# Nanobody recognition of an actinomycete carrier domain

The target is a carrier domain-containing protein from Actinomycetes.

Target sequence: MDGAKVLSETTPDATAGRDITREVIRSVAAMTRRRPEDITGATRFHQDLDFDSTNVLELLMRLEADLDIEFDPDTFGTSAFETVDSLAAHVRTVFGA

Starting nanobody, numbered sequentially along the chain: EVQLVESGGGLVQPGGSLRLSCTTSTSLSKFFLTGWYRQAPGKQRELVASILAESYPDYADSMKGRFTISRDNARNTVFLEMNNLTTEDTAVYYCNAMTIGAKRGRRDYWGQGTQVTVSS

A model of the two together, with the target as the first chain:
Amino acid sequence: MDGAKVLSETTPDATAGRDITREVIRSVAAMTRRRPEDITGATRFHQDLDFDSTNVLELLMRLEADLDIEFDPDTFGTSAFETVDSLAAHVRTVFGA
Amino acid sequence: EVQLVESGGGLVQPGGSLRLSCTTSTSLSKFFLTGWYRQAPGKQRELVASILAESYPDYADSMKGRFTISRDNARNTVFLEMNNLTTEDTAVYYCNAMTIGAKRGRRDYWGQGTQVTVSS
């Protein structure tokens, strides 16, 4: 049993990074009907997946449900939607808050 | 109540440029997806451009390269920069903003529209 609620003072980046990136990949794989092994942290949402803004929004909604978090649109930096890794990095900041 | 007010429309010659603005009465940061639609006489309203947050724009195919959407949350404003306009761009342009989320549900908000007329 993991009784530790996600405590922001731990070293979440190393552990959270593996979990969060995997969750993003899982959602993208489901949305695109690709195998998870065909998606990497370097996969680009626009150039590699041809995601439009609605596809990215759907991805965010899936992550909100799966991770039980609520995104604030004002917190997304200009690079947050470049790659799977960039989105995962942003999610870690929300998750660790 | 959320209100969206468009401005910047008007009469312009073919090849000209216009910049449309849409200002919201509440914080723009609460809307994930904002965008511009247009409706020409006798036609259905169609997507022109949308932007997720401040950083992920998307365009209808016929607008790519000519139109740029941007969003400035600090000024509660969404912009549409239109270049190389043709008579085919004549329409009423509408601002749209959308809230979506597990707790927020889906709500669409629309402005009253601003007329763009491209004519010699």

All structures and outcomes here are computed predictions, and none has been measured experimentally.

## S29D

S29D is likely a setback for binding. The binder's S29, in CDR1, rests against target D74. Aspartate keeps that contact but places one negative charge beside another, and repulsion is the probable cost. The starting design stays ahead.

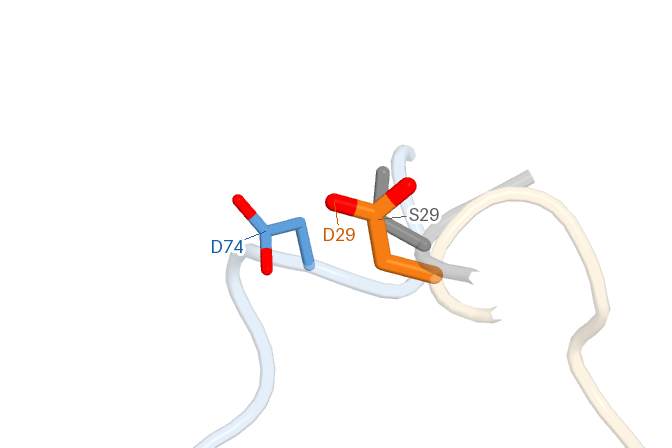
Binder mutation S29D beside target D74, with the old side chain in gray, the new one in orange and the target in blue. These views use one predicted model apiece and draw its polar contacts as dashes; the text counts only contacts that most of the models share.

## M98I and A102R

With M98I and A102R, both in CDR3, predicted binding improves. M98 has no stable contact, whereas I98 meets target L57. A102 only grazes target E64, but R102 lies against E64 and D68 and forms a salt bridge with D68. Binder I100 also reaches E64.

Both mutations make chemical sense, one pairing hydrophobic groups and the other opposite charges, although their shares of the gain cannot be separated. Both are carried forward.

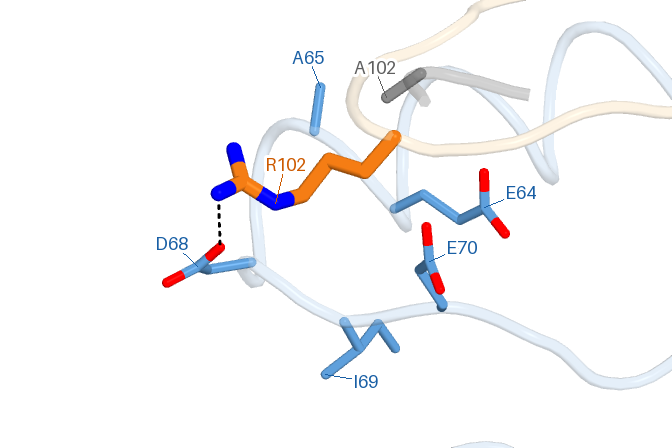
Binder mutation A102R with target E64, A65, D68, I69 and E70.

## A53V

Per the model, A53V moves binding upward relative to the best design so far. In CDR2, alanine hardly reaches target P73 and F81. The larger valine packs against P73, and binder Y56 picks up contact with target F51. Valine probably fills nonpolar space that alanine leaves open, and it is kept.

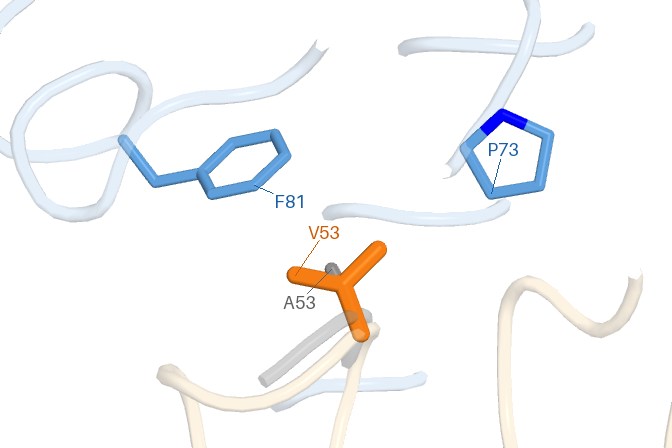
Binder mutation A53V with target P73 and F81.

## L52H, D58V and R102H

In this model, L52H, D58V and R102H appear to leave the binder far worse at binding. No reliable pose emerges, so only the old contacts can be described. In CDR2, L52 sits on target V56, L57 and F81, while D58 hydrogen-bonds to target S53. R102 supplies the salt bridge to target D68. Disturbing any of these could matter, and all three mutations are discarded.

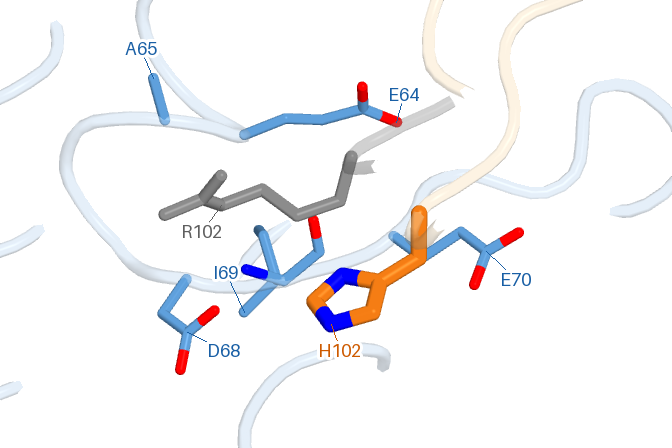
Binder mutation R102H with target E64, A65, D68, I69 and E70.

## S29G

After S29G, the binder is predicted to hold the target about as tightly as the best design so far does. Serine's contact with target D74 fades to a faint touch on P73 and D74. That contact seems to contribute little, which suggests that the earlier aspartate does harm by adding charge. S29 stays.

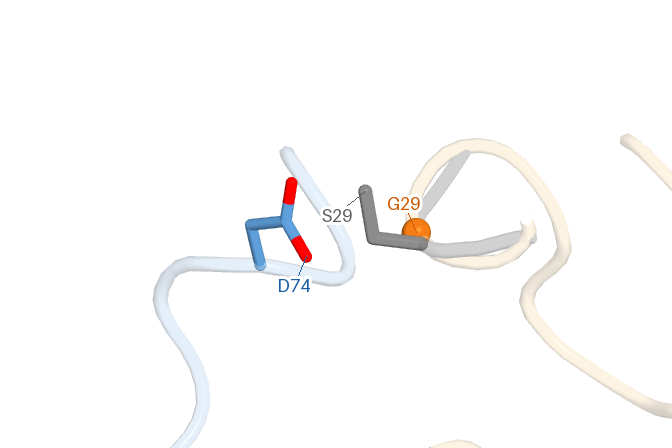
Binder mutation S29G with target D74.

## V53P, S55R and Y56L

As far as predicted binding goes, V53P, S55R and Y56L in CDR2 are highly detrimental. Proline still meets target P73, but R55 loses serine's contact with T78. Y56 spreads across target H46, F51, D52, S53, V56 and F81 and hydrogen-bonds to the backbone of H46 and F51, whereas leucine only skims S53.

Nearby, binder L52 trades target L57 for S53, binder E54 reaches T78, and binder S29 gains a hydrogen bond to D74. Losing tyrosine's ring and hydroxyl is a plausible cause, though the other mutations may share the blame. None is kept.

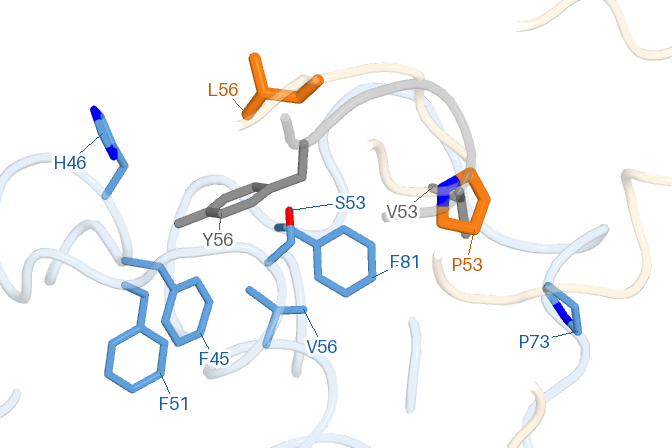
Binder mutations Y56L and V53P with target F45, H46, F51, S53, V56, P73 and F81.

## S29T, V53S and D58N

The combination of S29T, V53S and D58N is likely a major setback. Threonine preserves the contact with target D74, but the small, polar serine at binder position 53 lets go of P73. N58 still touches target D52, now without a like charge, yet loses the hydrogen bonds to target S53. Any relief from repulsion seems to be outweighed by the lost interactions, and the variant is set aside.

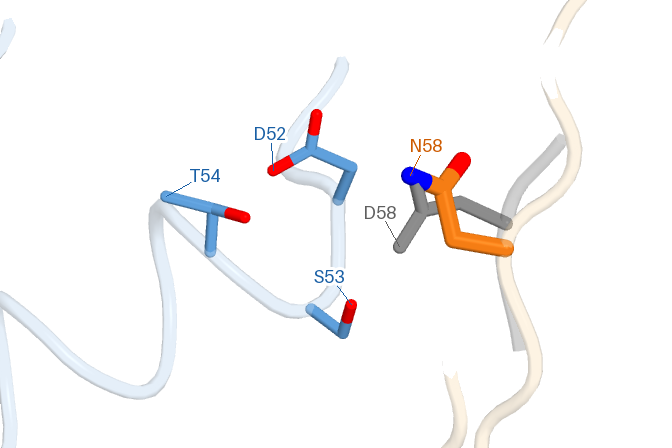
Binder mutation D58N with target D52, S53 and T54.

## L52K, D58N and R102M

With L52K, D58N and R102M, predicted binding suffers badly. The binder adopts a different pose. K52 leaves leucine's hydrophobic site for salt bridges with target E64 and E70, and N58 has no lasting contact. M102 lands on target H46, F51, D52, V56 and F81, far from arginine's partner D68.

In effect, a new positive group finds acidic residues and a new nonpolar group finds a largely hydrophobic surface. These sensible local pairings do not make a better complex, and the mutations are dropped.

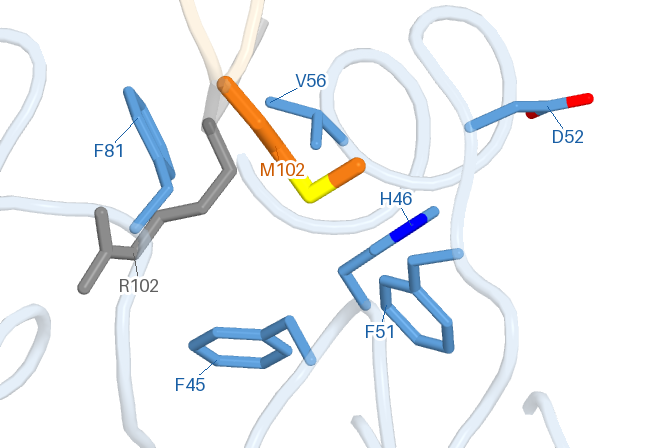
Binder mutation R102M, with the old binder laid onto the new pose, shown with target F45, H46, F51, D52, V56 and F81.

## F32S, L33T and I100W

Per the model, F32S, L33T and I100W move binding sharply downward. In CDR1, F32 covers target L57, L60, F71, D72, P73 and F76, and serine holds none of them. T33 only brushes target S53 and L57, where leucine packs. In CDR3, tryptophan retains target M61 but gives up isoleucine's contacts with L57 and E64.

All three mutations withdraw from target L57, so lost hydrophobic packing is a reasonable explanation. The best design so far stands.

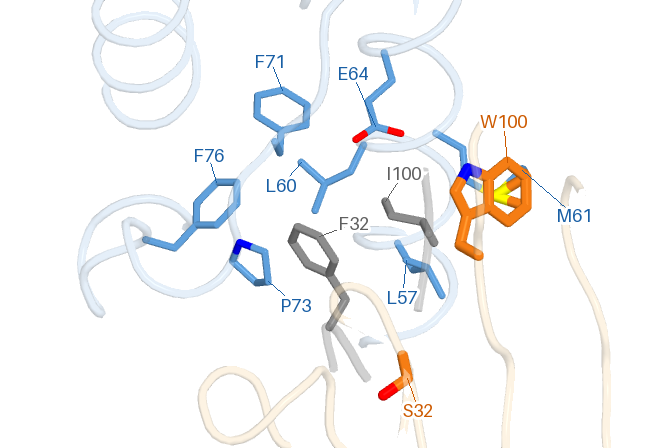
Binder mutations F32S and I100W with target L57, L60, M61, E64, F71, P73 and F76.

## S50H

In this model, S50H appears to leave the binder no better or worse at binding. This CDR2 position exchanges a hydrogen bond to target S53 for one to T54, while binder Y56 slips off target H46. Swapping one polar partner for its neighbor looks like an even trade, and histidine is not adopted.

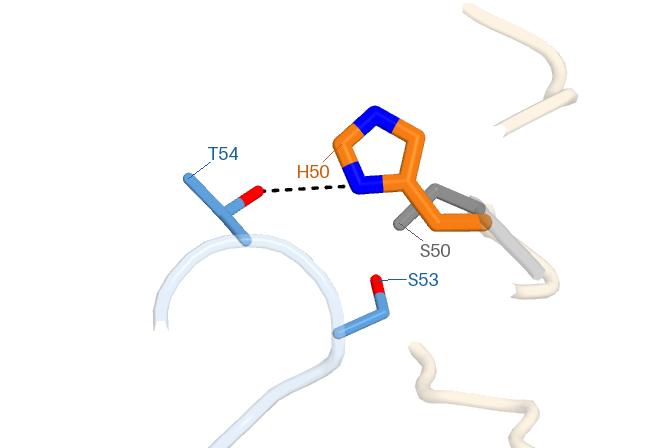
Binder mutation S50H with target S53 and T54.

## S29I and R106M

After S29I and R106M, the binder's predicted grip is about as tight as that of the best design so far. I29 loses target D74. In CDR3, R106 lies against target M61, whereas methionine only grazes L57 and M61. Binder F32 also loses target F76.

Meanwhile, binder K30 forms a salt bridge with target D72 and touches P73 and D74, which may offset the losses. Neither mutation is kept.

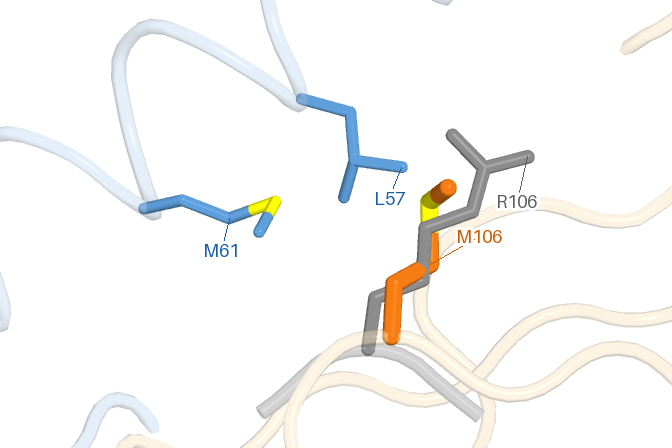
Binder mutation R106M with target L57 and M61.

## V53G

For predicted binding, V53G is strongly detrimental. Glycine loses valine's contact with target P73, and the effect spreads along CDR2. Binder L52 comes away from target L57, and Y56 loses both its packing and its hydrogen bond with target H46.

This single mutation shows the importance of the position. Valine probably both fills space and steadies the loop for its neighbors, so it remains.

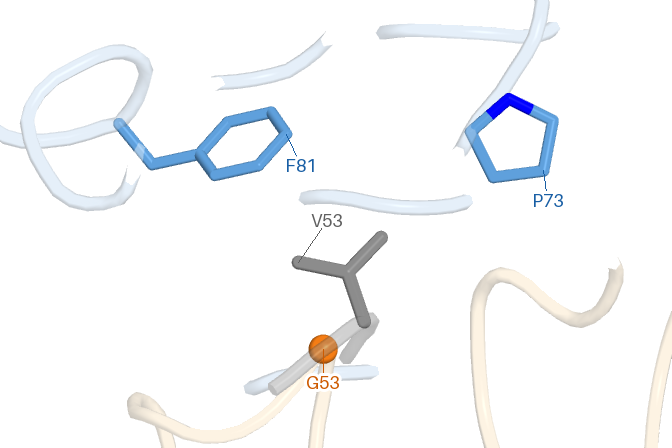
Binder mutation V53G with target P73 and F81.

## F32Y and I51F

F32Y with I51F is likely a large step backward. Tyrosine keeps much of phenylalanine's site and hydrogen-bonds to target E64 and the backbone of F71, but loses D72 and F76. In CDR2, I51 scarcely touches target S53, and its replacement has no stable contact. Binder Y56 loses target H46 and F51, although binder S29 gains a hydrogen bond to D74 and R102 reaches E70.

The hydroxyl may shift the ring in its hydrophobic site, or the bulk at binder position 51 may distort CDR2. The variant cannot distinguish these possibilities, and both mutations are discarded.

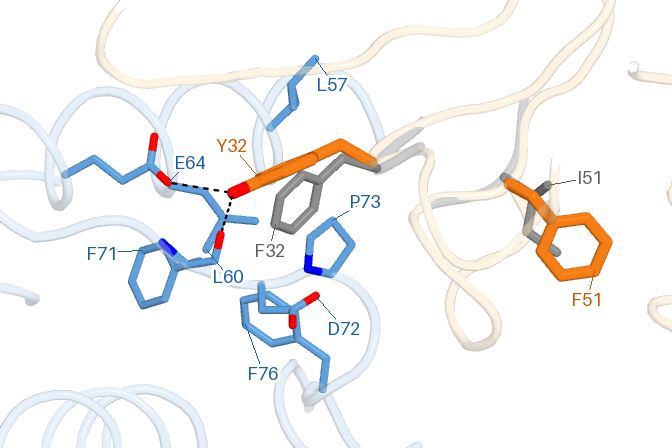
Binder mutations F32Y and I51F with target L57, L60, E64, F71, D72, P73 and F76.

## F31L

With F31L, predicted binding is essentially unaffected. Either side chain at this CDR1 position makes only glancing contact with target P73, so the ring seems dispensable. Binder S29 gains a backbone hydrogen bond with target D74 and K30 a salt bridge with D72, without a clear benefit. F31 stays.

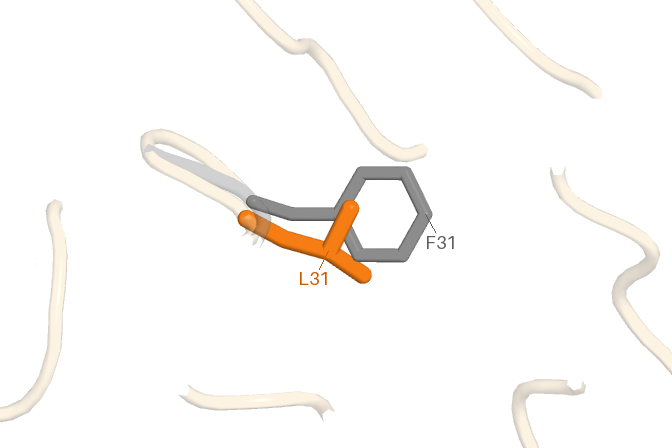
Binder mutation F31L, with no target residue close enough to be drawn.

## S50Q, E54D and D108E

Per the model, S50Q, E54D and D108E move binding upward. Serine hydrogen-bonds to target S53, while the longer glutamine packs against S53 and hydrogen-bonds to both S53 and T54. Binder V53 also gains target F81. Positions 54 in CDR2 and 108 in CDR3 have no stable target contact before or after.

Glutamine's ability to engage both polar neighbors is the most visible explanation, but indirect effects of the acidic swaps cannot be excluded. All three are carried forward.

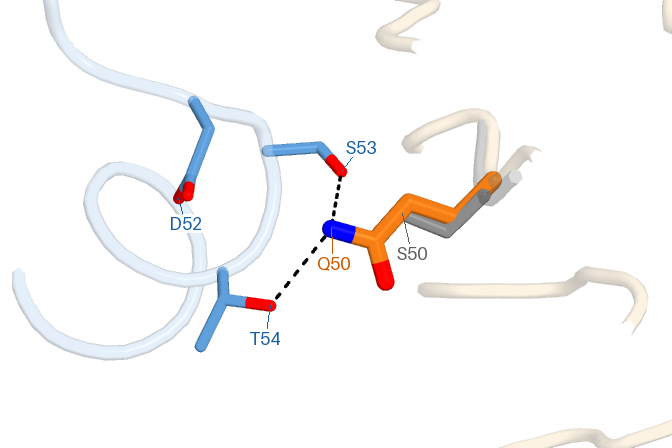
Binder mutation S50Q with target D52, S53 and T54.

## S29T and Y56L

In this model, S29T and Y56L appear to leave the binder worse at binding. Threonine touches target D74 as serine does. Leucine retains target S53 and V56 but gives up tyrosine's contacts with F45, H46, F51, D52 and F81, along with its hydrogen bonds to the target backbone. Y56L is therefore the likelier cause, though it is never tried alone. Neither mutation is kept.

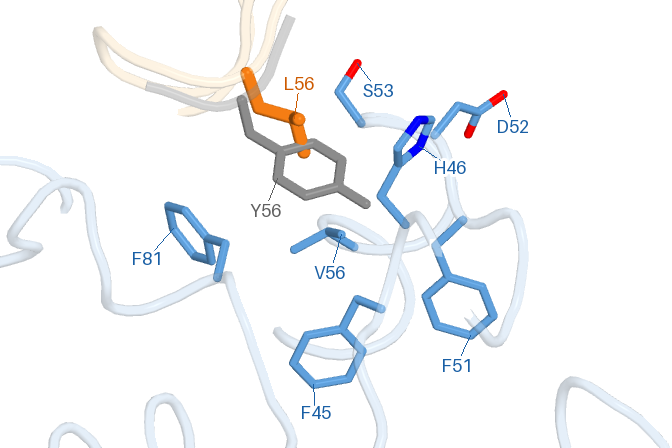
Binder mutation Y56L with target F45, H46, F51, D52, S53, V56 and F81.

## F31P and I51T

After F31P and I51T, the binder is expected to hold on about as tightly as the best design so far does. Proline, like phenylalanine, only skims target P73, and threonine loses isoleucine's faint touch on target S53. Binder K30 gains a salt bridge with target D74. Both mutated positions are marginal to the interface, which may explain the tolerance, and the variant is not adopted.

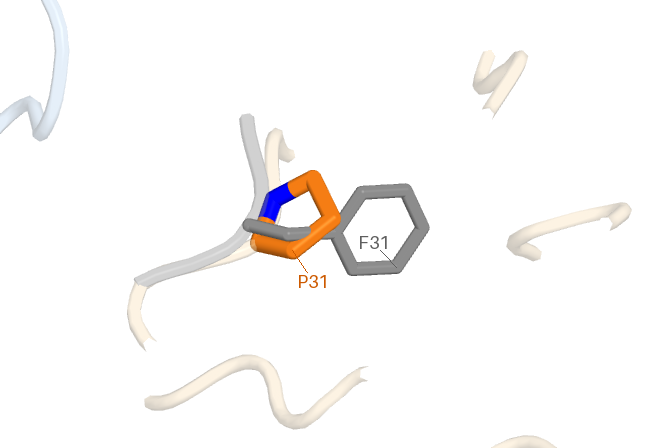
Binder mutation F31P, with no target residue close enough to be drawn.

## The final design

The best design overall carries S50Q, A53V, E54D, M98I, A102R and D108E. It is predicted to bind far better than the starting nanobody, with a confidently modelled interface.

Final sequence: EVQLVESGGGLVQPGGSLRLSCTTSTSLSKFFLTGWYRQAPGKQRELVAQILVDSYPDYADSMKGRFTISRDNARNTVFLEMNNLTTEDTAVYYCNAITIGRKRGRREYWGQGTQVTVSS

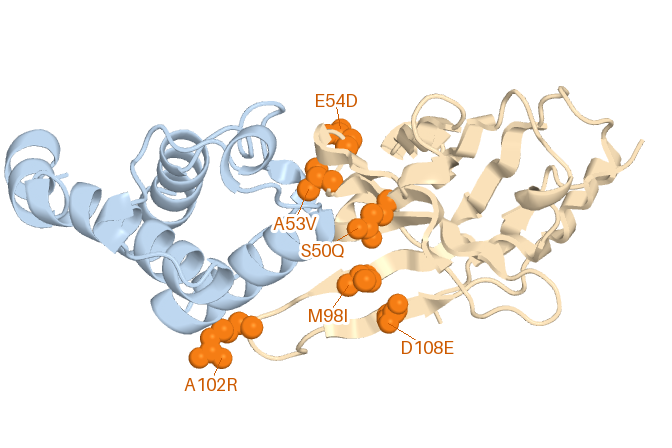
The whole final complex, with the target in pale blue, the binder in pale orange and the side chains that differ from the start as orange spheres.

## What this target wants from a binder

The predictions favor hydrophobic side chains over the target's nonpolar surface. Binder F32 covers target L57, L60, F71, P73 and F76, supported by L33 on L57, L52 on V56, L57 and F81, and I100 on L57 and M61. Binder position 53 has the most direct evidence: valine, which finally meets target P73, F76 and F81, does better than alanine and far better than glycine.

Around this core, the model favors polar groups that reach specific partners. Binder Y56 combines broad ring packing with hydrogen bonds to the backbone of target H46 and F51. Q50 engages target S53 and T54, D58 hydrogen-bonds to target S53 despite the nearby charge of D52, and R102 pairs with target D68. Support for these residues and for most of the core comes from combined mutations, so their individual weights are uncertain.

Binder positions 29 and 31 appear more forgiving, apart from a negative charge at 29 beside target D74. Otherwise, the predictions argue against shrinking the core side chains or making them polar, against replacing Y56 with leucine, and against accepting new hydrogen bonds or salt bridges at the cost of established packing.